The starting design is a 64-residue helical minibinder with no reliably predicted position on its target, a response regulator receiver protein from Spirosoma. All structures and binding effects described here come from computation, not measurement.

Target sequence: MSKATTRQKRKSNRLPILVIEDNADQWLIIRAVLNQCFPEVEPTWLNHTMQVRSYVDAQMRDNAKLPLLILMDLYLPTRSEGLDLLEFIKTHPTYRKMPVVVLSSSAAHEDMELAYGFSIASYIIKPGSFHDWLNCFYTFRRYWWDTVSLPLRYEA

Starting binder sequence: MLSKISDSKQAQIFFNLRHVVVYLYENLGYEKEEAERRLEKLKEFFGEEGLKELIEYLYEIAKK

Backbone model:
Amino acid sequence: MSKATTRQKRKSNRLPILVIEDNADQWLIIRAVLNQCFPEVEPTWLNHTMQVRSYVDAQMRDNAKLPLLILMDLYLPTRSEGLDLLEFIKTHPTYRKMPVVVLSSSAAHEDMELAYGFSIASYIIKPGSFHDWLNCFYTFRRYWWDTVSLPLRYEA
Amino acid sequence: MLSKISDSKQAQIFFNLRHVVVYLYENLGYEKEEAERRLEKLKEFFGEEGLKELIEYLYEIAKK
Repeated sequence: MSKATTRQKRKSNRLPILVIEDNADQWLIIRAVLNQCFPEVEPTWLNHTMQVRSYVDAQMRDNAKLPLLILMDLYLPTRSEGLDLLEFIKTHPTYRKMPVVVLSSSAAHEDMELAYGFSIASYIIKPGSFHDWLNCFYTFRRYWWDTVSLPLRYEA
Repeated sequence: MLSKISDSKQAQIFFNLRHVVVYLYENLGYEKEEAERRLEKLKEFFGEEGLKELIEYLYEIAKK
């Protein structure tokens, strides 16, 4: 009886993003902070690289709406697998256009160099406290929604 | 919304907090024991107050 107002309105207006993260603990953190800090997006969670490849194929077959961006871990669960997925995305005829933001626990210089070698949009180091996760994702929203997303909001 | 949790056993109703998070892990396919181990790791990582904040936001998601 009281559910009609929630089901349809919110979901039809949210912009898709992909969240590629093999660790469920991290997904729950990301889900929580996105829901609070960036409610305009609807995240789709993909938890291993073969699932991502299958998802992309299905999206192309179905002519589905493209995501605003891809948020991905570099270790999926290994770095080799993460870099292979980056290569897949960046050589894909359609998905190469999507901004990729790496969200990783690693602050290693080599990891950042390798990721930026694939022309990612940014590299974010996973914060150490929940408060810092919130601050990180408010900043993330400010950039992607307030500064960069204007054409995406109006192009649709 | 954070200040309320630290002193009330009524938070138990709202915050069978472990059970909300365990429920979310179970929906992702984890057994209850593994979900509890993961929850303890989150507590170690964020501390007790940080975990409480995380769980409150996850509870809002779980209500939907």

Replacements always refer to the binder, and each trial builds on and is compared with the best design so far.

## Trial 1

If Y25Q/E53R is applied, predicted binding goes down. Helix 1 loses an aromatic ring and a charge on helix 3 is reversed, but neither design docks reliably, so contacts cannot explain the drop.

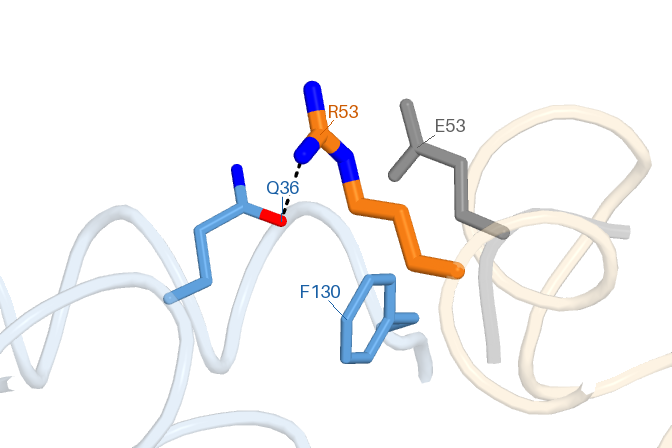
E53R near target Q36 and F130, old binder overlaid on the new pose, with the old side chain gray, the new orange and target residues blue. These views use one predicted model apiece and draw its polar contacts as dashes; some don't hold up in repeat predictions, and the text doesn't count them.

## Trial 2

The binder is altered by L42F/F46V/L58V, and its modelled grip loosens. The replacements redistribute hydrophobic bulk across helices 2 and 3 without settling the binder on the target.

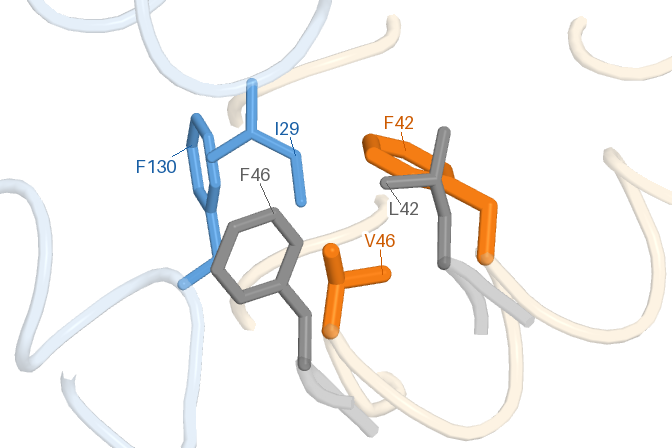
F46V and L42F near target I29 and F130, old binder overlaid on the new pose.

## Trial 3

The F45T/L54Y/L58I change hurts predicted binding. Threonine and isoleucine are beta-branched and may suit these helices less well, though there is no dependable interface to inspect.

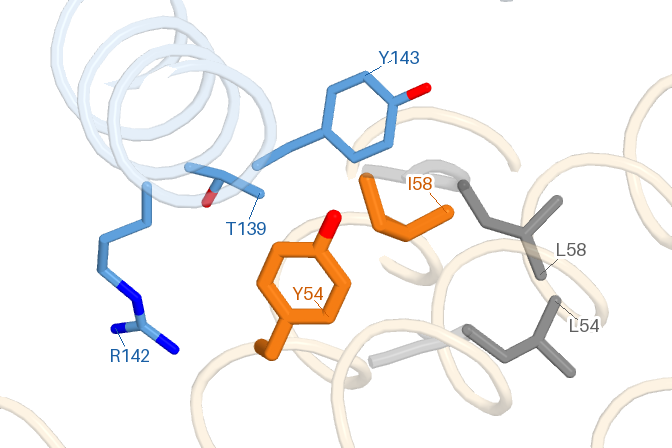
L54Y and L58I near target T139, R142 and Y143, old binder overlaid on the new pose.

## Trial 4

If Y25L/F46Y is tested, it is expected to come out behind the starting design. Removing one tyrosine and adding another leaves the docking unresolved.

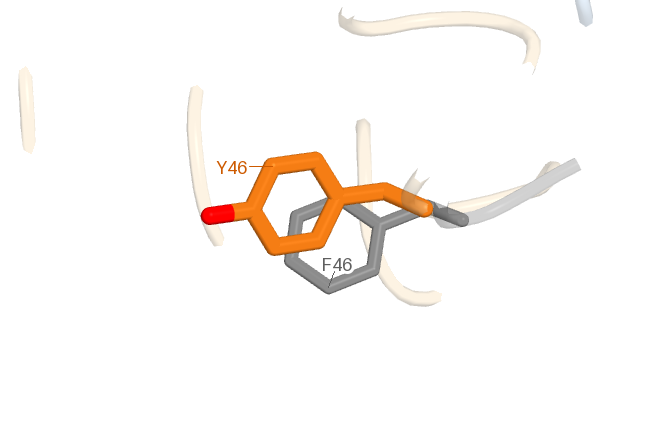
F46Y, old binder overlaid on the new pose, with no target residue close enough to draw.

## Trial 5

The computed affinity of Y25Q/L54F comes out behind that of the starting design. Placement is still uncertain, so the cause is unclear.

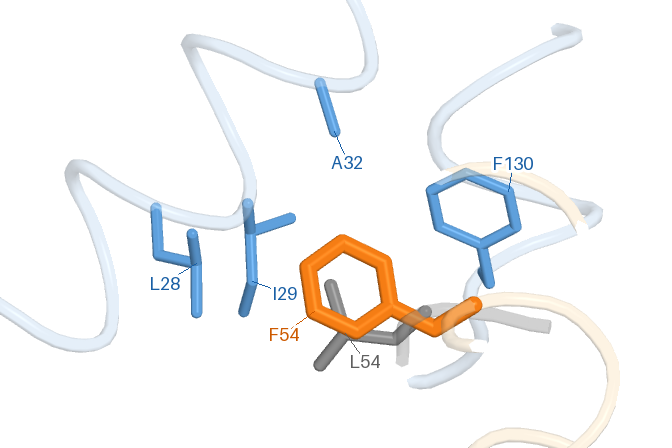
L54F among target L28, I29, A32 and F130.

## Trial 6

With K41R/F45K applied, predicted binding goes up. The binder now takes a definite position, with R41 on helix 2 forming a salt bridge to target D25 and its neighbour K45 lying against target I29. Arginine's broad guanidinium group pairs well with a carboxylate, and lysine offers a nonpolar stem with a soluble tip. Either may be responsible, and both are carried forward.

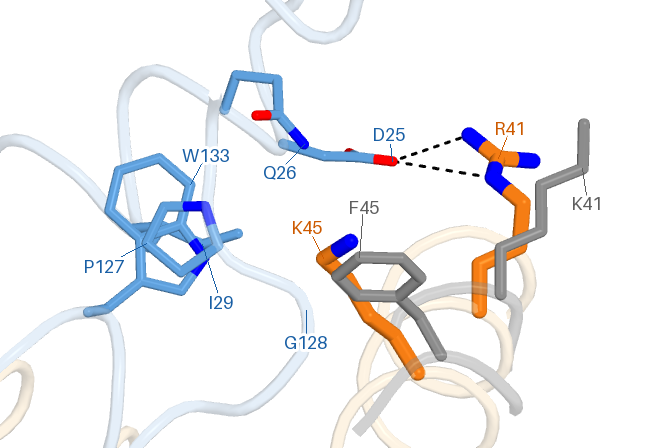
F45K and K41R with target D25, Q26, I29 and W133.

## Trial 7

Altering the binder by Y25F/K45R/L54H loosens its modelled grip sharply, and reliable docking is lost. Beforehand, binder Y25 hydrogen-bonds to target D25, binder K45 touches target I29, and binder L54 rests on target I29 and F130. Removing the hydroxyl and putting polar histidine against a hydrophobic patch are both plausible costs.

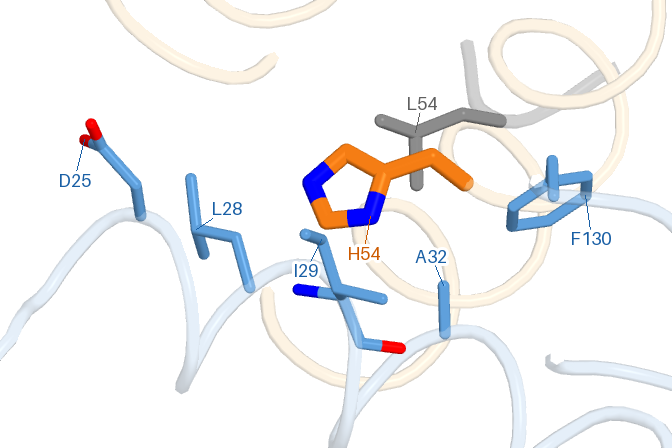
L54H near target I29 and F130, overlaid on the earlier design's pose.

## Trial 8

The R41K/Y57R/E60D change is about neutral for predicted binding and is not kept. Lysine 41 only grazes target D25, losing the salt bridge, and binder K45 leaves target I29. Arginine 57 gains a hydrogen bond to target Q36, which may compensate, while position 60 stays peripheral.

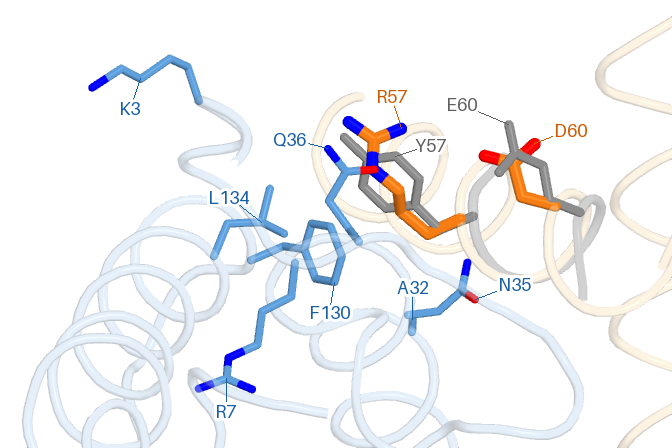
Y57R and E60D with target A32, N35, Q36 and F130.

## Trial 9

Y23W/Y57I/K64Q is predicted to come out far ahead of the best design so far. On helix 3, I57 retains tyrosine's contacts with target Q36 and F130 and exchanges target L134 for A32, perhaps fitting more snugly. K64Q removes a positive charge near target R14, probably easing repulsion. Binder W23 makes no lasting contact. All three are kept, with their shares of the gain unknown.

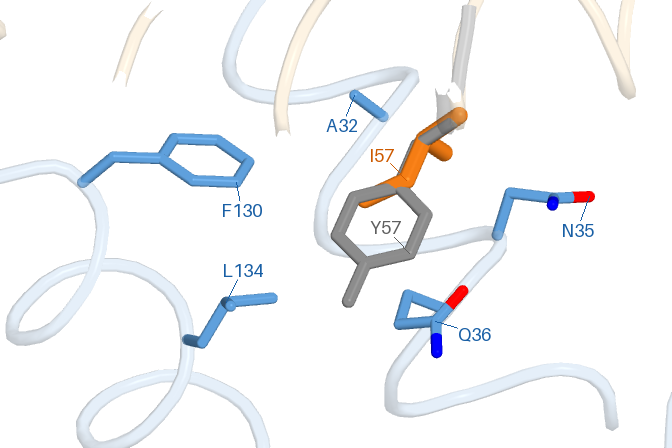
Y57I with target A32, Q36, F130 and L134.

## Trial 10

The computed affinity of R38F/E44K comes out behind the best design so far. On helix 2, F38 reaches target L28 but gives up arginine's salt bridge to target D25, and binder Y25 and L58 lose some packing. These losses may outweigh the new contact. Position 44 stays off the interface.

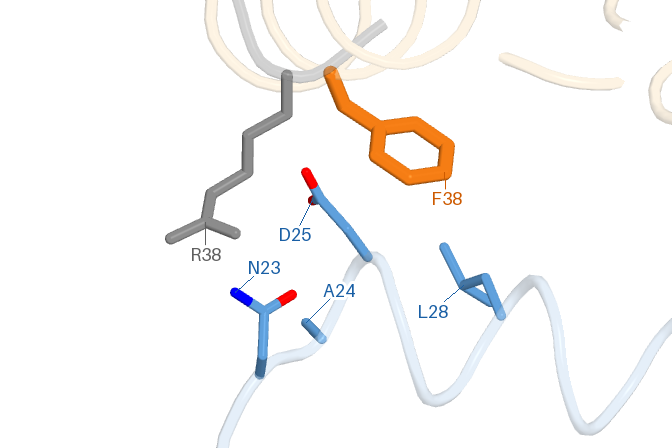
R38F with target N23, A24, D25 and L28.

## Trial 11

If S3E/D7P/L28Y is applied, predicted binding falls steeply. Binder L28 initially rests against target W45, while loop positions 3 and 7 have no steady partners. The variant has no dependable placement, so contacts cannot single out a cause.

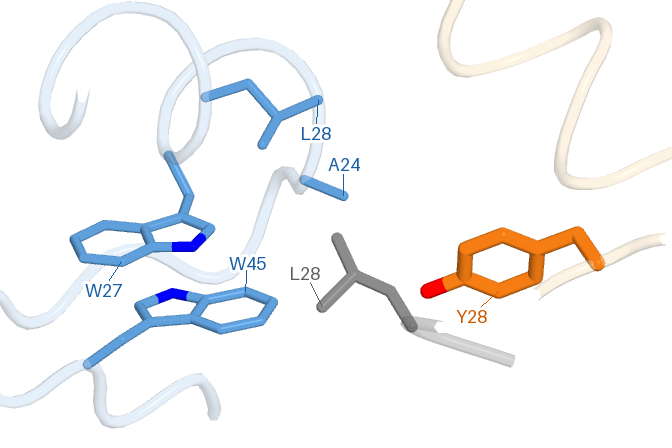
L28Y near target W27, L28 and W45, overlaid on the earlier design's pose.

## Trial 12

The binder is altered by L28Y/R38F, and its modelled grip stays about the same. Binder Y28 hydrogen-bonds to target W27 and R31 while keeping contact with target W45, and binder W23, L24 and F38 gather on target L28. At target D25, bonds from binder R38 and Y25 disappear and one from Y30 forms. Gains and losses seem to cancel, and the pair is not kept.

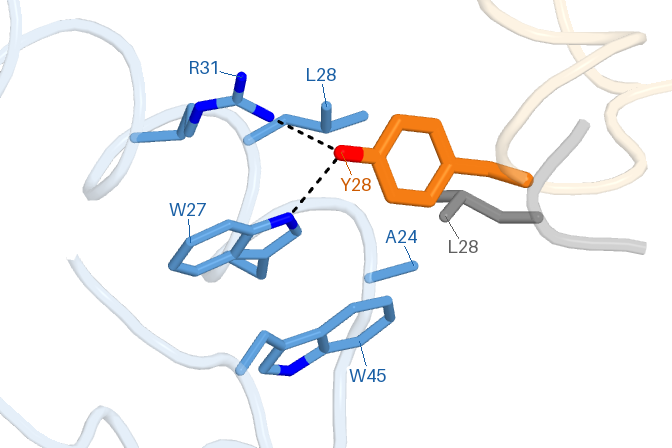
L28Y with target W27, L28, R31 and W45.

## Trial 13

The L28Y/Y30W/L51A change badly hurts predicted binding. Binder Y28 meets target R31 instead of W45, W30 touches target L28 instead of A24, and binder Y25 lets go of target A24 and D25. Position 51 has no steady target contact, so shrinking it may disturb the binder's own core.

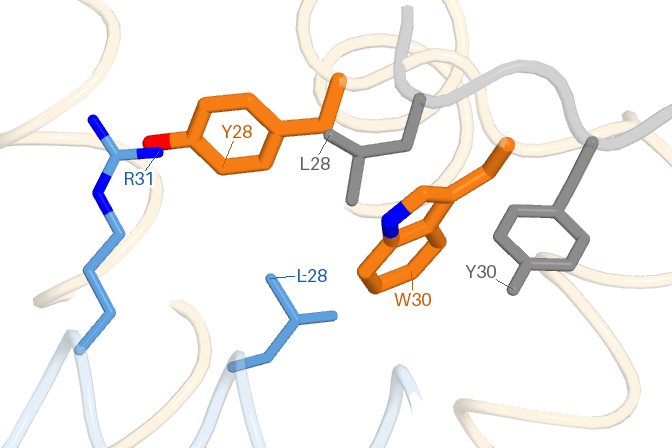
L28Y and Y30W near target L28 and R31, old binder overlaid on the new pose.

## Trial 14

If L24F/R38M/E53G is tested, it is expected to trail the best design so far. Binder F24 gains contact with target L28, but methionine cannot keep the salt bridge to target D25, and binder L54 leaves target I29. Glycine removes most of position 53's contact with target F130 and may also destabilize helix 3.

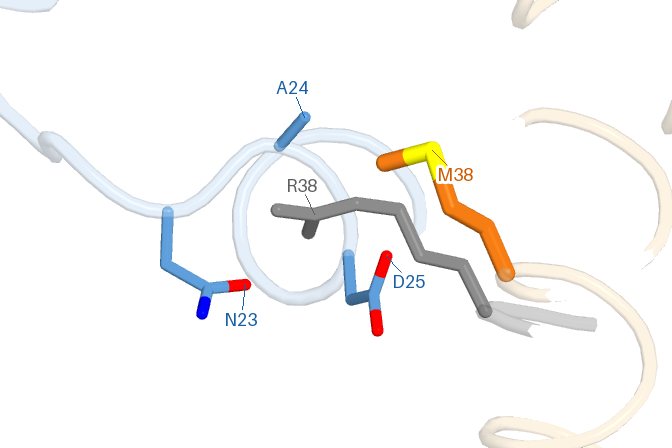
R38M with target N23, A24 and D25.

## Trial 15

The computed affinity of R41H/L54V comes out far behind, and the binder no longer docks reliably. Histidine, shorter and mostly neutral, is probably a poor substitute in the salt bridge to target D25. Valine may be too short to span target I29 and F130 as leucine does.

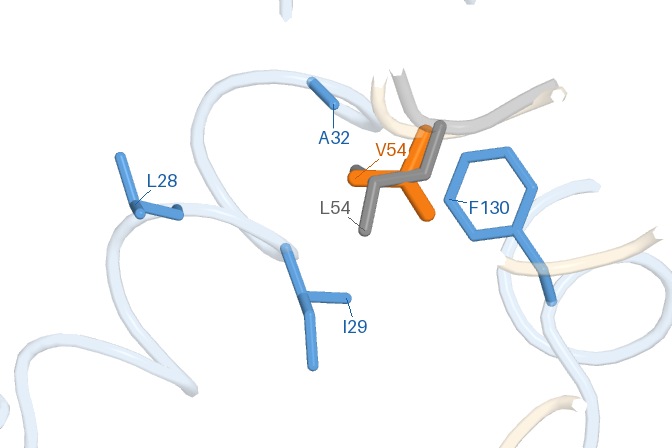
L54V with target L28, I29, A32 and F130.

## Trial 16

With Y25Q/I61M applied, predicted binding drops sharply. Glutamine loses tyrosine's packing against target A24, D25 and L28, along with its hydrogen bond, and binder Y30 and L54 also lose contacts. Methionine 61 keeps isoleucine's partners, target R31 and N35, making Y25Q the likelier cause, though it is not isolated.

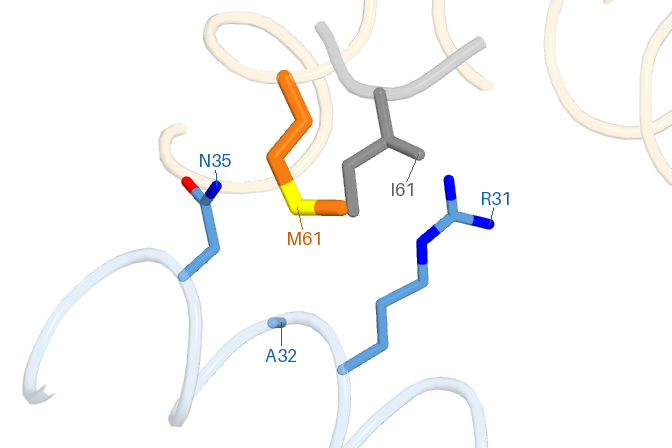
I61M with target R31, A32 and N35.

## Trial 17

Altering the binder by N27E/Y30W/R38F tightens its modelled grip. Loop residue W30 keeps contact with target A24 and adds target L28, which binder F38, W23 and L24 also close around. This hydrophobic cluster appears to outweigh losing the bonds from binder R38 and Y25 to target D25. Binder E27 has no steady partner.

Y30W and R38F each appear in earlier losing variants, so their value may depend on being together. All three replacements are kept.

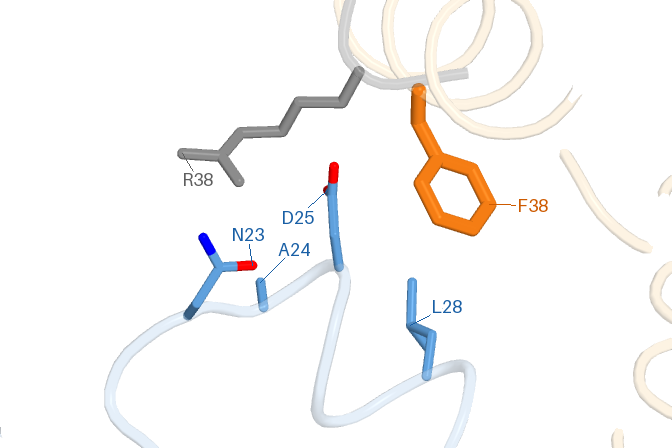
R38F beside target N23, A24, D25 and L28.

## Trial 18

The L28Y/K52Y/E60Q change is roughly neutral for predicted binding and is not kept. Binder Y28 adds packing and a hydrogen bond with target W27, and binder L54 regains target I29, while positions 52 and 60 stay off the interface. The contacts do not explain the lack of gain.

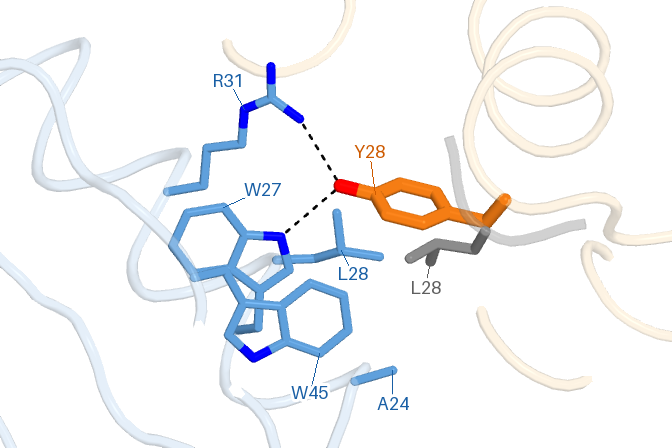
L28Y beside target W27, L28, R31 and W45.

## Trial 19

S3E/L28Y is predicted to finish far behind the best design so far. Binder L28 initially lies on target L28 and W45, but the variant has no reliable placement. Since L28Y is tolerated in trials 12 and 18, suspicion falls on S3E or the combination, although S3 has no steady contact to explain it.

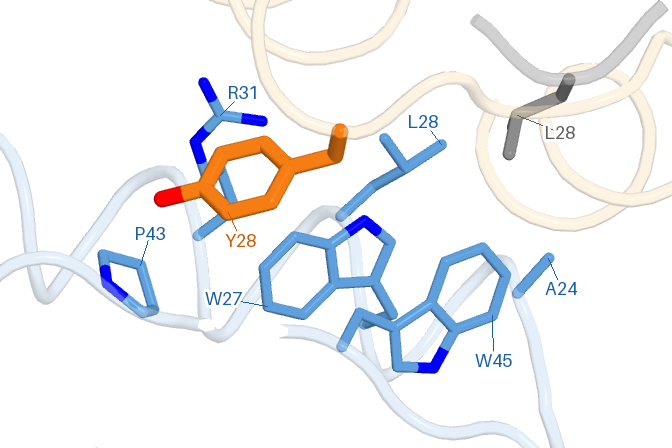
L28Y near target W27, R31, P43 and W45, overlaid on the earlier design's pose.

## The resulting design

The best design overall comes from trial 17 and is predicted to bind far better than the start. It carries Y23W/N27E/Y30W/R38F/K41R/F45K/Y57I/K64Q.

Final binder sequence: MLSKISDSKQAQIFFNLRHVVVWLYEELGWEKEEAERFLERLKEKFGEEGLKELIEILYEIAKQ

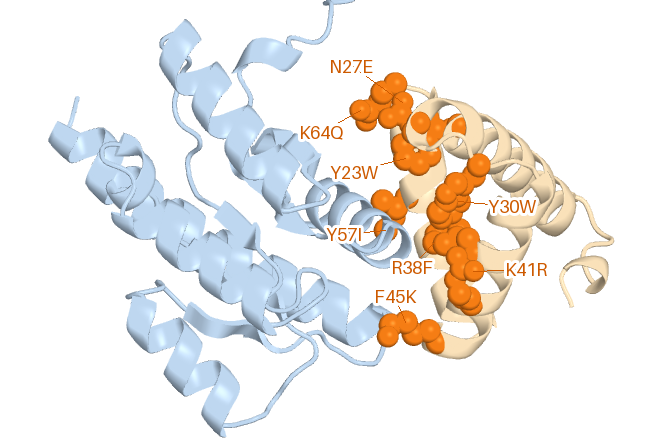
The final complex, target pale blue and binder pale orange, with side chains that differ from the start as orange spheres.

The predictions favor a largely hydrophobic binding face with an arginine at binder position 41 paired to target D25. Target L28 is best surrounded by aromatics at binder positions 23, 30 and 38 and leucines at 24 and 28, the last also reaching target W45. Binder L42, F46 and L54 cover the patch around target I29 and F130, with E53 alongside. Isoleucines at 57 and 61 suit the stretch from target R31 to Q36, and a neutral residue at 64 avoids a like charge near target R14.

Because replacements come in groups, the cautions are inferences. The predictions disfavor losing R41 or the R38 salt bridge without compensation, shrinking binder L51 or E53, and combining S3E with L28Y. Every variant replacing binder L54 or Y25 also fares worse, so both are best retained, even though Y25 is no longer among the main contacts.